# A minibinder for a helical surface of 5-carboxymethyl-2-hydroxymuconate Delta-isomerase

The surface this binder covers is formed by two helical stretches of 5-carboxymethyl-2-hydroxymuconate Delta-isomerase from Phyllobacteriaceae. It is rich in alanine, with leucines, aromatic rings and a few polar side chains set among the small methyl groups.

Target sequence: MPHITIEYSAGSSRRIDIDALARAVHSAAQSSGHFAPNVVRTFAQEANFSCVADEADDNCFVQIIMRMAPGRTREVRKEISQLVFAAAAYAVAKELERGRLGLRIDITESDPELSVSRNTLPL

Starting minibinder, 67 residues: GEEVLEVKFRGEFANMNLPQALLMYLSLFNRLEEAREAGADPEIILTLRVAKDMAYDRIDEINRAQQ

Backbone model:
Amino acid sequence: MPHITIEYSAGSSRRIDIDALARAVHSAAQSSGHFAPNVVRTFAQEANFSCVADEADDNCFVQIIMRMAPGRTREVRKEISQLVFAAAAYAVAKELERGRLGLRIDITESDPELSVSRNTLPL
Amino acid sequence: GEEVLEVKFRGEFANMNLPQALLMYLSLFNRLEEAREAGADPEIILTLRVAKDMAYDRIDEINRAQQ
């Protein structure tokens, strides 16, 4: 069930390999040992318009929202957030070290009474 | 010395799986940034940078092997 949304500021794809970022985040979540096989869904989308900090032309921001079912402890959720963040940091290391990138992850939990799904993808 | 540290790091990184390498990389990234902000000794900065780069290379090695 975990749903990962990667949102990045307009123009970031000129300096960040978005495919590599999405794959790294996806693989980290799957390798965590906290989810059943093949249930992770990862999406990356560019903002149509963005203002980042002082609006310098080469400013980039990447934010990650990871939504999952409830039931995991705060300690497990912290471990997952650190692992996924580390994967993102790895994938965007050049821009982090250049000092023109902000990176963030937040975890949210879905309400199972308000969630409806059907998945026919292979497990 | 640094030679002992490099030998220790090489063995430890080579055996890491993906979660271990990722968490090591993040830890070293943060420690390096903290050391720089604190004005740490250049030798400490260099050591942390080398270790961070070795963790990065391990992650990259694992990802390439999975292609």

The binder's helix 2 lays P19, L22, L23, Y25, L26 and F29 across the target, from A28 and S31 on one stretch to residues between Q82 and L96 on the other. Its helix 3 gathers Y56, I59, D60 and N63 around target Y90, while binder K52 forms a salt bridge with target E97.

All structures and binding effects described here are computed predictions, not laboratory measurements. Each mutant is made from, and compared with, the parent sequence, meaning the best design so far. Changes are always in the binder.

## 1. L26F

Would the L26F mutant bind better or worse than the parent sequence? Worse, according to the prediction. On helix 2, L26 rests against target Q82, F85 and A86. Phenylalanine keeps the last two but loses Q82, which suggests that a flat ring fits this spot less well than a branched chain. The change is dropped.

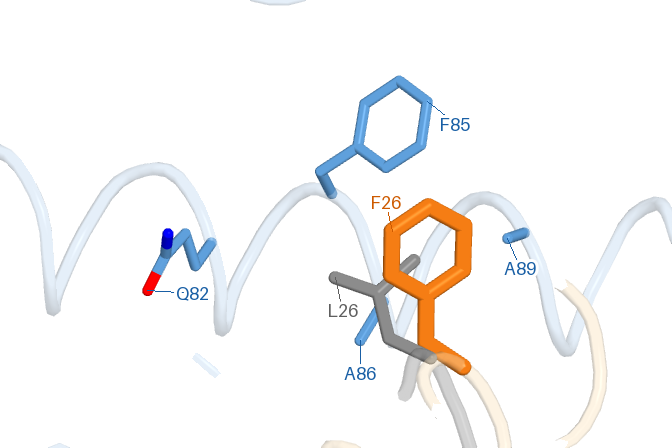
L26F beside target Q82, F85, A86 and A89, with the old side chain in gray, the new one in orange and target residues in blue. Dashes in these pictures mark polar contacts in a single prediction; only those that persist from model to model count as bonds in the text.

## 2. L22V

If L22V were made, would binding suffer? Yes, predicted binding falls sharply. L22 reaches from helix 2 to both target stretches, touching A28, L83, A86 and A87. With valine, the binder cannot be placed reliably on the target. Valine is shorter and less favorable in a helix, so it probably fails to reach these low-lying alanines. Leucine stays.

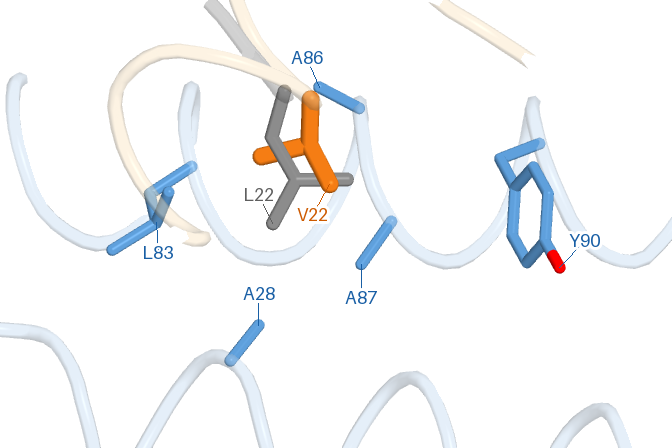
L22V with target A28, L83, A86, A87 and Y90.

## 3. P19T and Y25L

Is the mutant carrying P19T and Y25L worth pursuing? No, it is predicted to bind far worse. In helix 2, T19 keeps target L83 but loses S31, and L25 keeps target Y90 but loses A89. Binder F29 also parts from target L96. Contact thins along the helix, though the damage cannot be assigned to either change alone. Neither is kept.

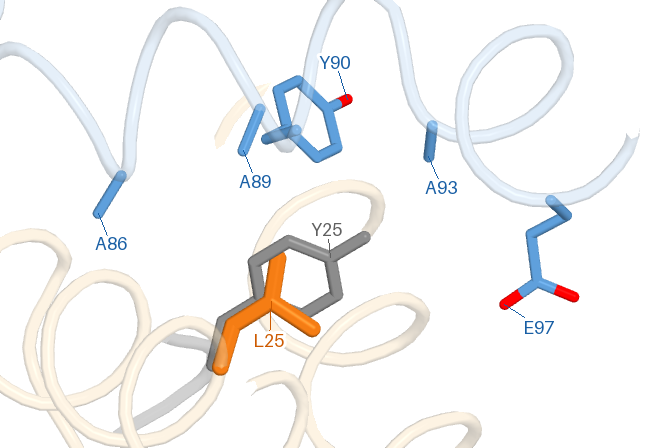
Y25L with target A86, A89, Y90, A93 and E97.

## 4. L18F and D60S

Are L18F and D60S together likely to strengthen binding? No, the pair is predicted to be about neutral. L18, early in helix 2, only grazes target S27 and S31, whereas F18 settles against S27. On helix 3, serine preserves the hydrogen bond that D60 makes to target Y90. The effects may both be small, or they may cancel. The parent sequence stands.

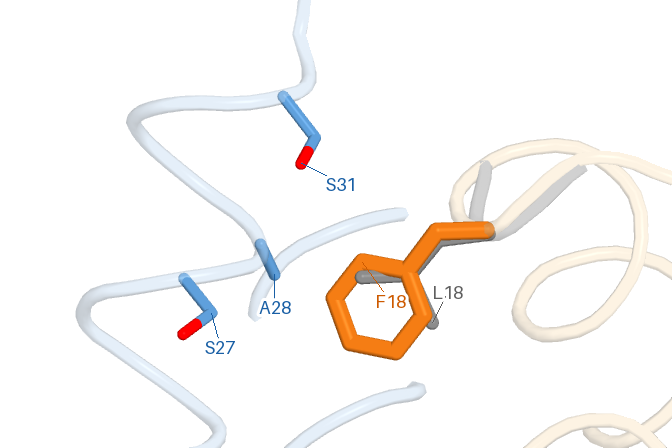
L18F with target S27, A28 and S31.

## 5. P19I and D60P

What is the verdict on P19I with D60P: tighter, looser or the same? Much looser, as modelled. I19 touches target L83 but not S31, and P60 gives up the hydrogen bond to target Y90. Binder L22 trades target A28 and L83 for Y90, and binder L23 loses L83 too.

Proline has no polar side-chain group and tends to distort a helix, so it is a plausible cause, but the accompanying change may contribute. Both are discarded.

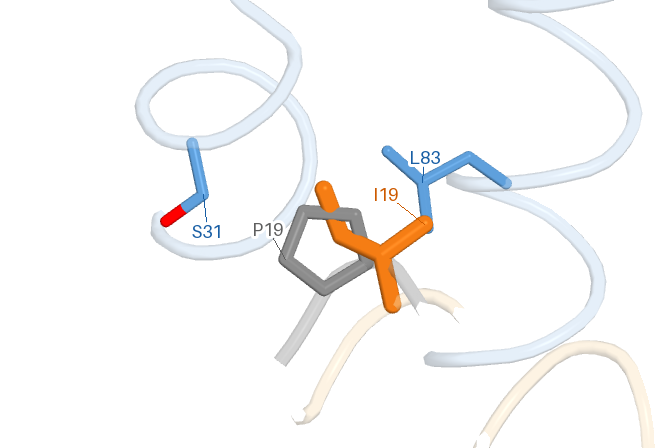
P19I with target S31 and L83.

## 6. Y56F

Does binding rise after Y56F? No, predicted binding stays flat. Either ring at this helix 3 position lies against target Y90 and A93. The ring therefore seems to supply the contact, with the hydroxyl adding little. The parent sequence keeps Y56.

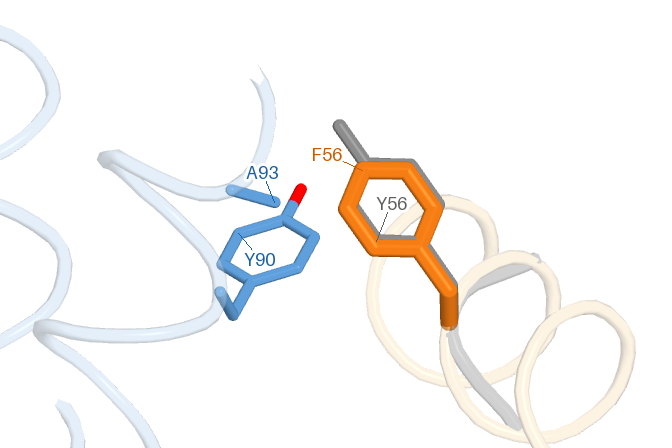
Y56F with target Y90 and A93.

## 7. L18N and L26F

Would a mutant with L18N and L26F bind better or worse than the parent sequence? Far worse, the prediction says. N18 only brushes target S31, and F26 again misses target Q82. Binder P19 and L22 also lose target S31 and A28, respectively.

Since L26F alone costs less, the polar asparagine probably adds to the harm in this pairing, perhaps by loosening the hold on the target's first helical stretch. Neither change goes forward.

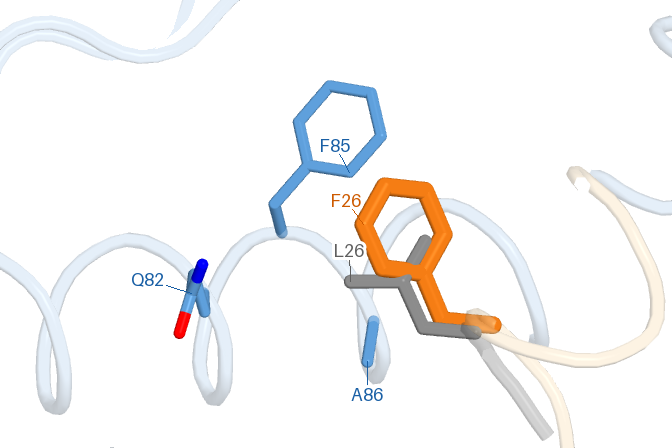
L26F with target Q82, F85 and A86.

## 8. V7T and D53E

If V7T and D53E were made, would binding suffer? No, it is expected to hold steady. Binder positions 7, in helix 1, and 53, in helix 3, make no lasting contact with the target before or after. Modest changes at such sites have little direct way to matter, and these are not retained.

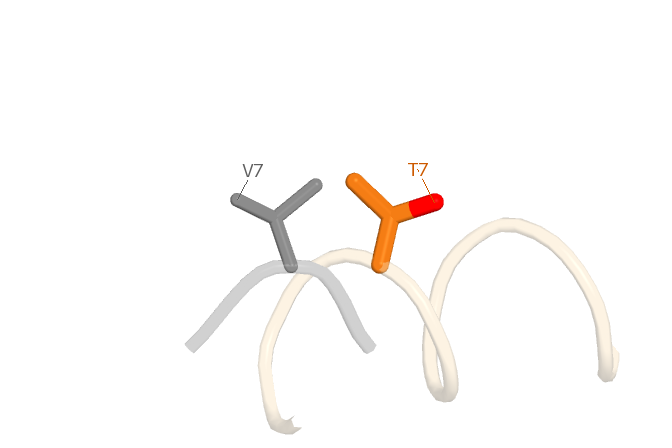
V7T, with no target residue near enough to be drawn.

## 9. I59W

Is the I59W mutant worth pursuing? No, its computed binding is far worse. I59 on helix 3 leans on target Y90, and with tryptophan there the binder finds no dependable position on the target. The large indole may crowd a tyrosine that several other binder side chains already surround. Isoleucine stays.

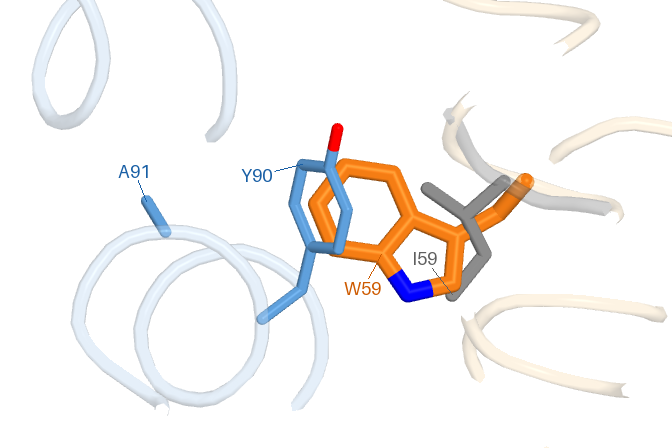
I59W laid onto the parent sequence's pose, with target Y90 and A91.

## 10. Y25F

Is Y25F likely to strengthen binding? Yes, the prediction improves. F25 on helix 2 meets target A89 and Y90 just as tyrosine does, so these contacts do not explain the gain. One possibility is that the hydroxyl sheds water in this nonpolar setting without finding a hydrogen-bond partner, a cost that phenylalanine avoids. The Y25F mutant becomes the parent sequence.

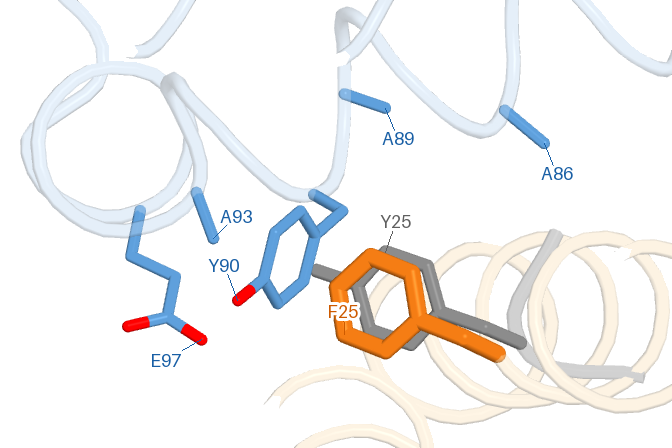
Y25F with target A86, A89, Y90, A93 and E97.

## 11. F29E

Does F29E make binding tighter, looser or the same? Far looser, by prediction. In the parent sequence, F29 on helix 2 covers target L96 and E97. Glutamate leaves both and merely skims target A89. It removes a hydrophobic ring and introduces a negative charge near the acidic E97, and either could account for the loss. The change is rejected.

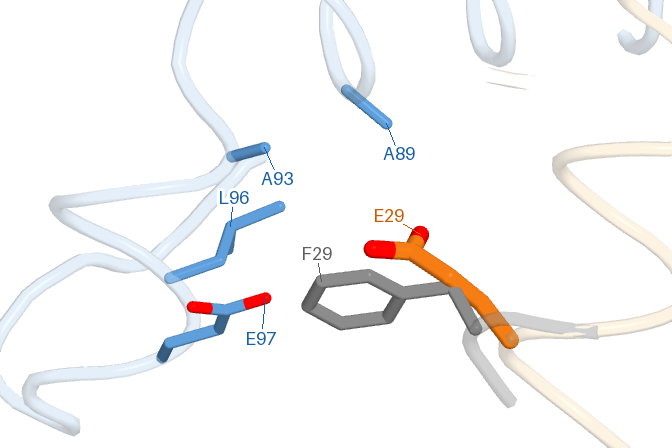
F29E with target A89, A93, L96 and E97.

## 12. F25L

Does binding rise after F25L? No, it is predicted to fall steeply. Leucine retains target Y90 but loses A89, and binder P19 slips from target S31.

Leucine also misses A89 in mutant 3, and here it is the only change. Hydrophobicity alone seems insufficient at position 25, where either aromatic ring spans both target residues. F25 stays.

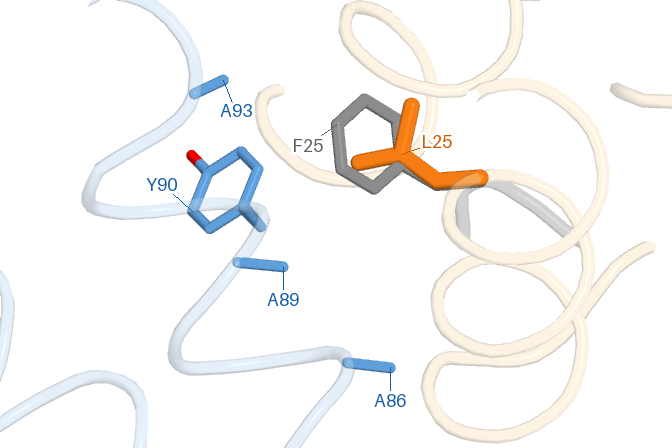
F25L with target A86, A89, Y90 and A93.

## 13. L23N

Would the L23N mutant bind better or worse than the parent sequence? Neither, as the two are predicted to bind about equally. L23 on helix 2 sits against target Q82 and L83, while asparagine keeps only a faint touch on L83. Meanwhile binder L18 closes onto target S27 and S31, which may offset the loss. The parent sequence is unchanged.

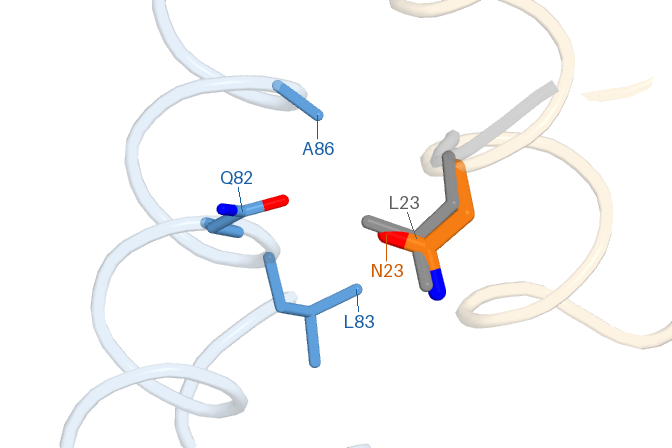
L23N with target Q82, L83 and A86.

## 14. L22V and I59M

If L22V and I59M were made, would binding suffer? Yes, and severely in the prediction. The parent sequence sets L22 against target L83, A86 and A87, and I59 against target Y90, but the mutant has no well-defined bound arrangement. L22V alone has the same effect in mutant 2, so this result says little about methionine at 59. Both changes are dropped.

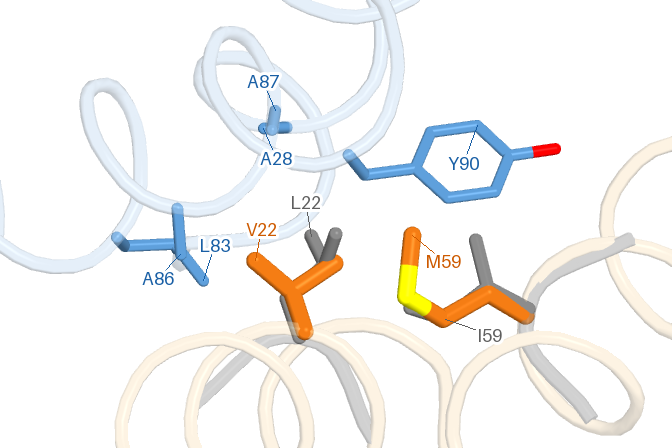
L22V and I59M laid onto the parent sequence's pose, with target A28, L83, A86, A87 and Y90.

## 15. L18F and I59V

Is the mutant with L18F and I59V worth pursuing? Yes, it is predicted to bind better. Where L18 lightly brushes target S27 and S31, F18 lies against S27 and A28. The smaller V59 still touches target Y90, and binder D60 and N63 now nestle against that tyrosine as well as hydrogen-bonding to it.

The ring may extend the interface while valine lets helix 3 sit closer. Neither change is tested alone, and L18F brings no gain alongside D60S, so the credit belongs to the pair. Both join Y25F in the parent sequence.

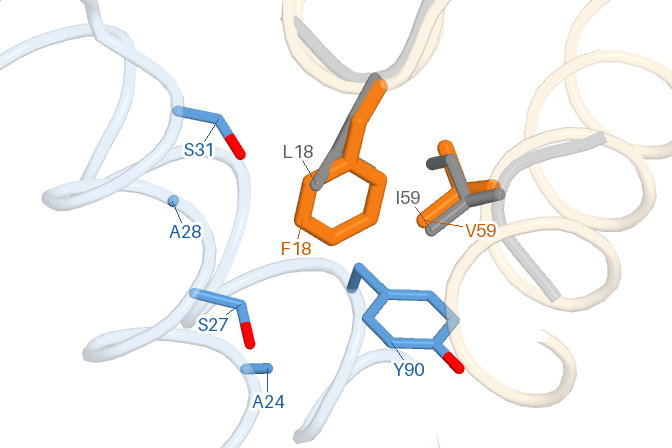
L18F and I59V with target A24, S27, A28, S31 and Y90.

## 16. S27D

Is S27D likely to strengthen binding? No, it is modelled as roughly neutral. The binder's own S27 lies in helix 2, but neither it nor aspartate holds a persistent target contact, so the new charge probably faces solvent. Binder L22 picks up target A28 without evident benefit. The change is not kept.

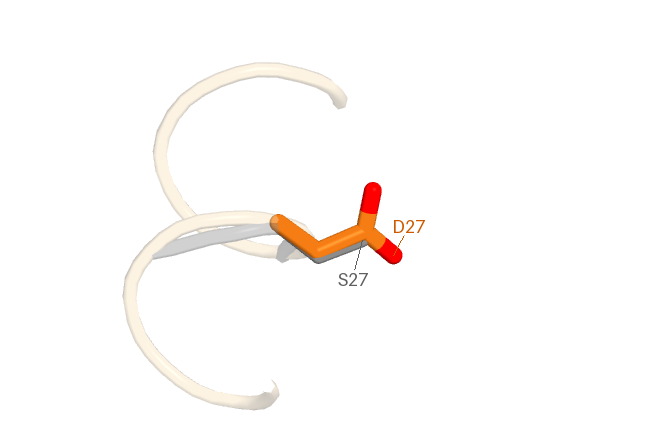
Binder S27D, with no target residue close enough to show.

## 17. L26W and F29M

What is the verdict on L26W with F29M: tighter, looser or the same? About the same, as computed. On helix 2, W26 keeps leucine's contacts with target F85 and A86 and adds A89. M29 only just reaches target L96 and E97, which phenylalanine covers. A gain at one site may balance a loss at the other, though the pair cannot establish this. The parent sequence stands.

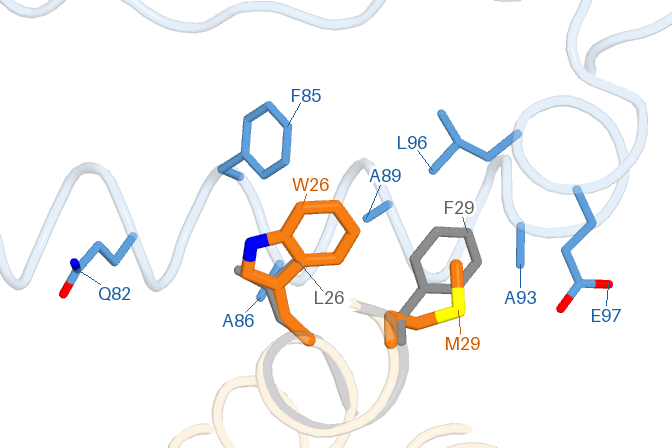
L26W and F29M with target Q82, F85, A86, A89, A93, L96 and E97.

## 18. M16L

Does binding rise after M16L? No, the prediction stays level. Position 16 lies in a binder loop, where neither hydrophobic side chain engages the target consistently. Binder L22 again gains target A28 with no clear effect. Methionine stays.

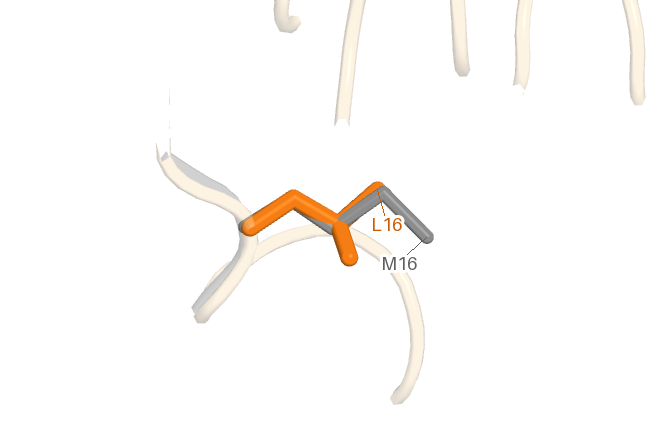
M16L, with no target residue near enough to be drawn.

## What this target wants from a binder

The best design is mutant 15, which carries L18F, Y25F and I59V. It is predicted to bind far better than the starting design, and its interface is modelled with confidence.

Final sequence: GEEVLEVKFRGEFANMNFPQALLMFLSLFNRLEEAREAGADPEIILTLRVAKDMAYDRVDEINRAQQ

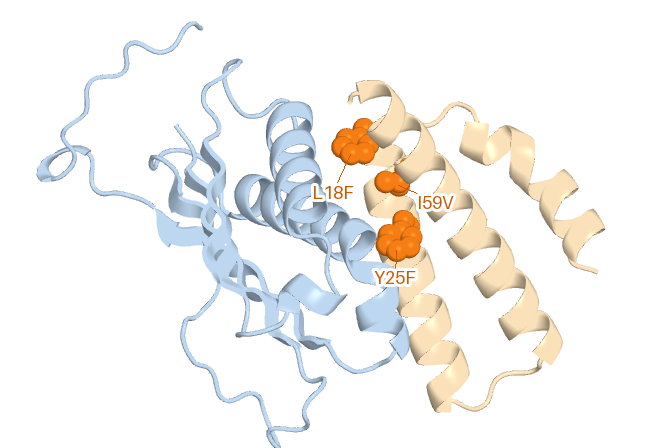
The whole final complex, with the target in pale blue, the binder in pale orange and the side chains from L18F, Y25F and I59V as orange spheres.

The predictions favor a hydrophobic face on helix 2 with enough reach to meet the target's alanines. That means leucine at binder position 22, against target L83, A86 and A87, and an aromatic ring at 25, preferably phenylalanine, across target A89 and Y90. Binder position 29 favors a nonpolar side chain beside target L96 and E97. At binder position 26, leucine does better than phenylalanine, yet tryptophan is tolerated together with M29, so size alone is not the rule.

On helix 3, the favored arrangement surrounds target Y90 with an aromatic ring at 56, a compact aliphatic side chain at 59 and hydrogen-bond partners at 60 and 63. Binder V59 is favored in combination with F18, which covers target S27 and A28. Binder K52 keeps its salt bridge to target E97, but neither K52 nor N63 is varied, so their importance is untested. Binder position 23 tolerates asparagine, and the changes outside the interface make little difference.

The predictions argue against valine at binder position 22, leucine at 25, phenylalanine at 26, glutamate at 29 and tryptophan at 59. Replacing P19, or introducing N18 or P60, also calls for caution, although those changes appear only in pairs.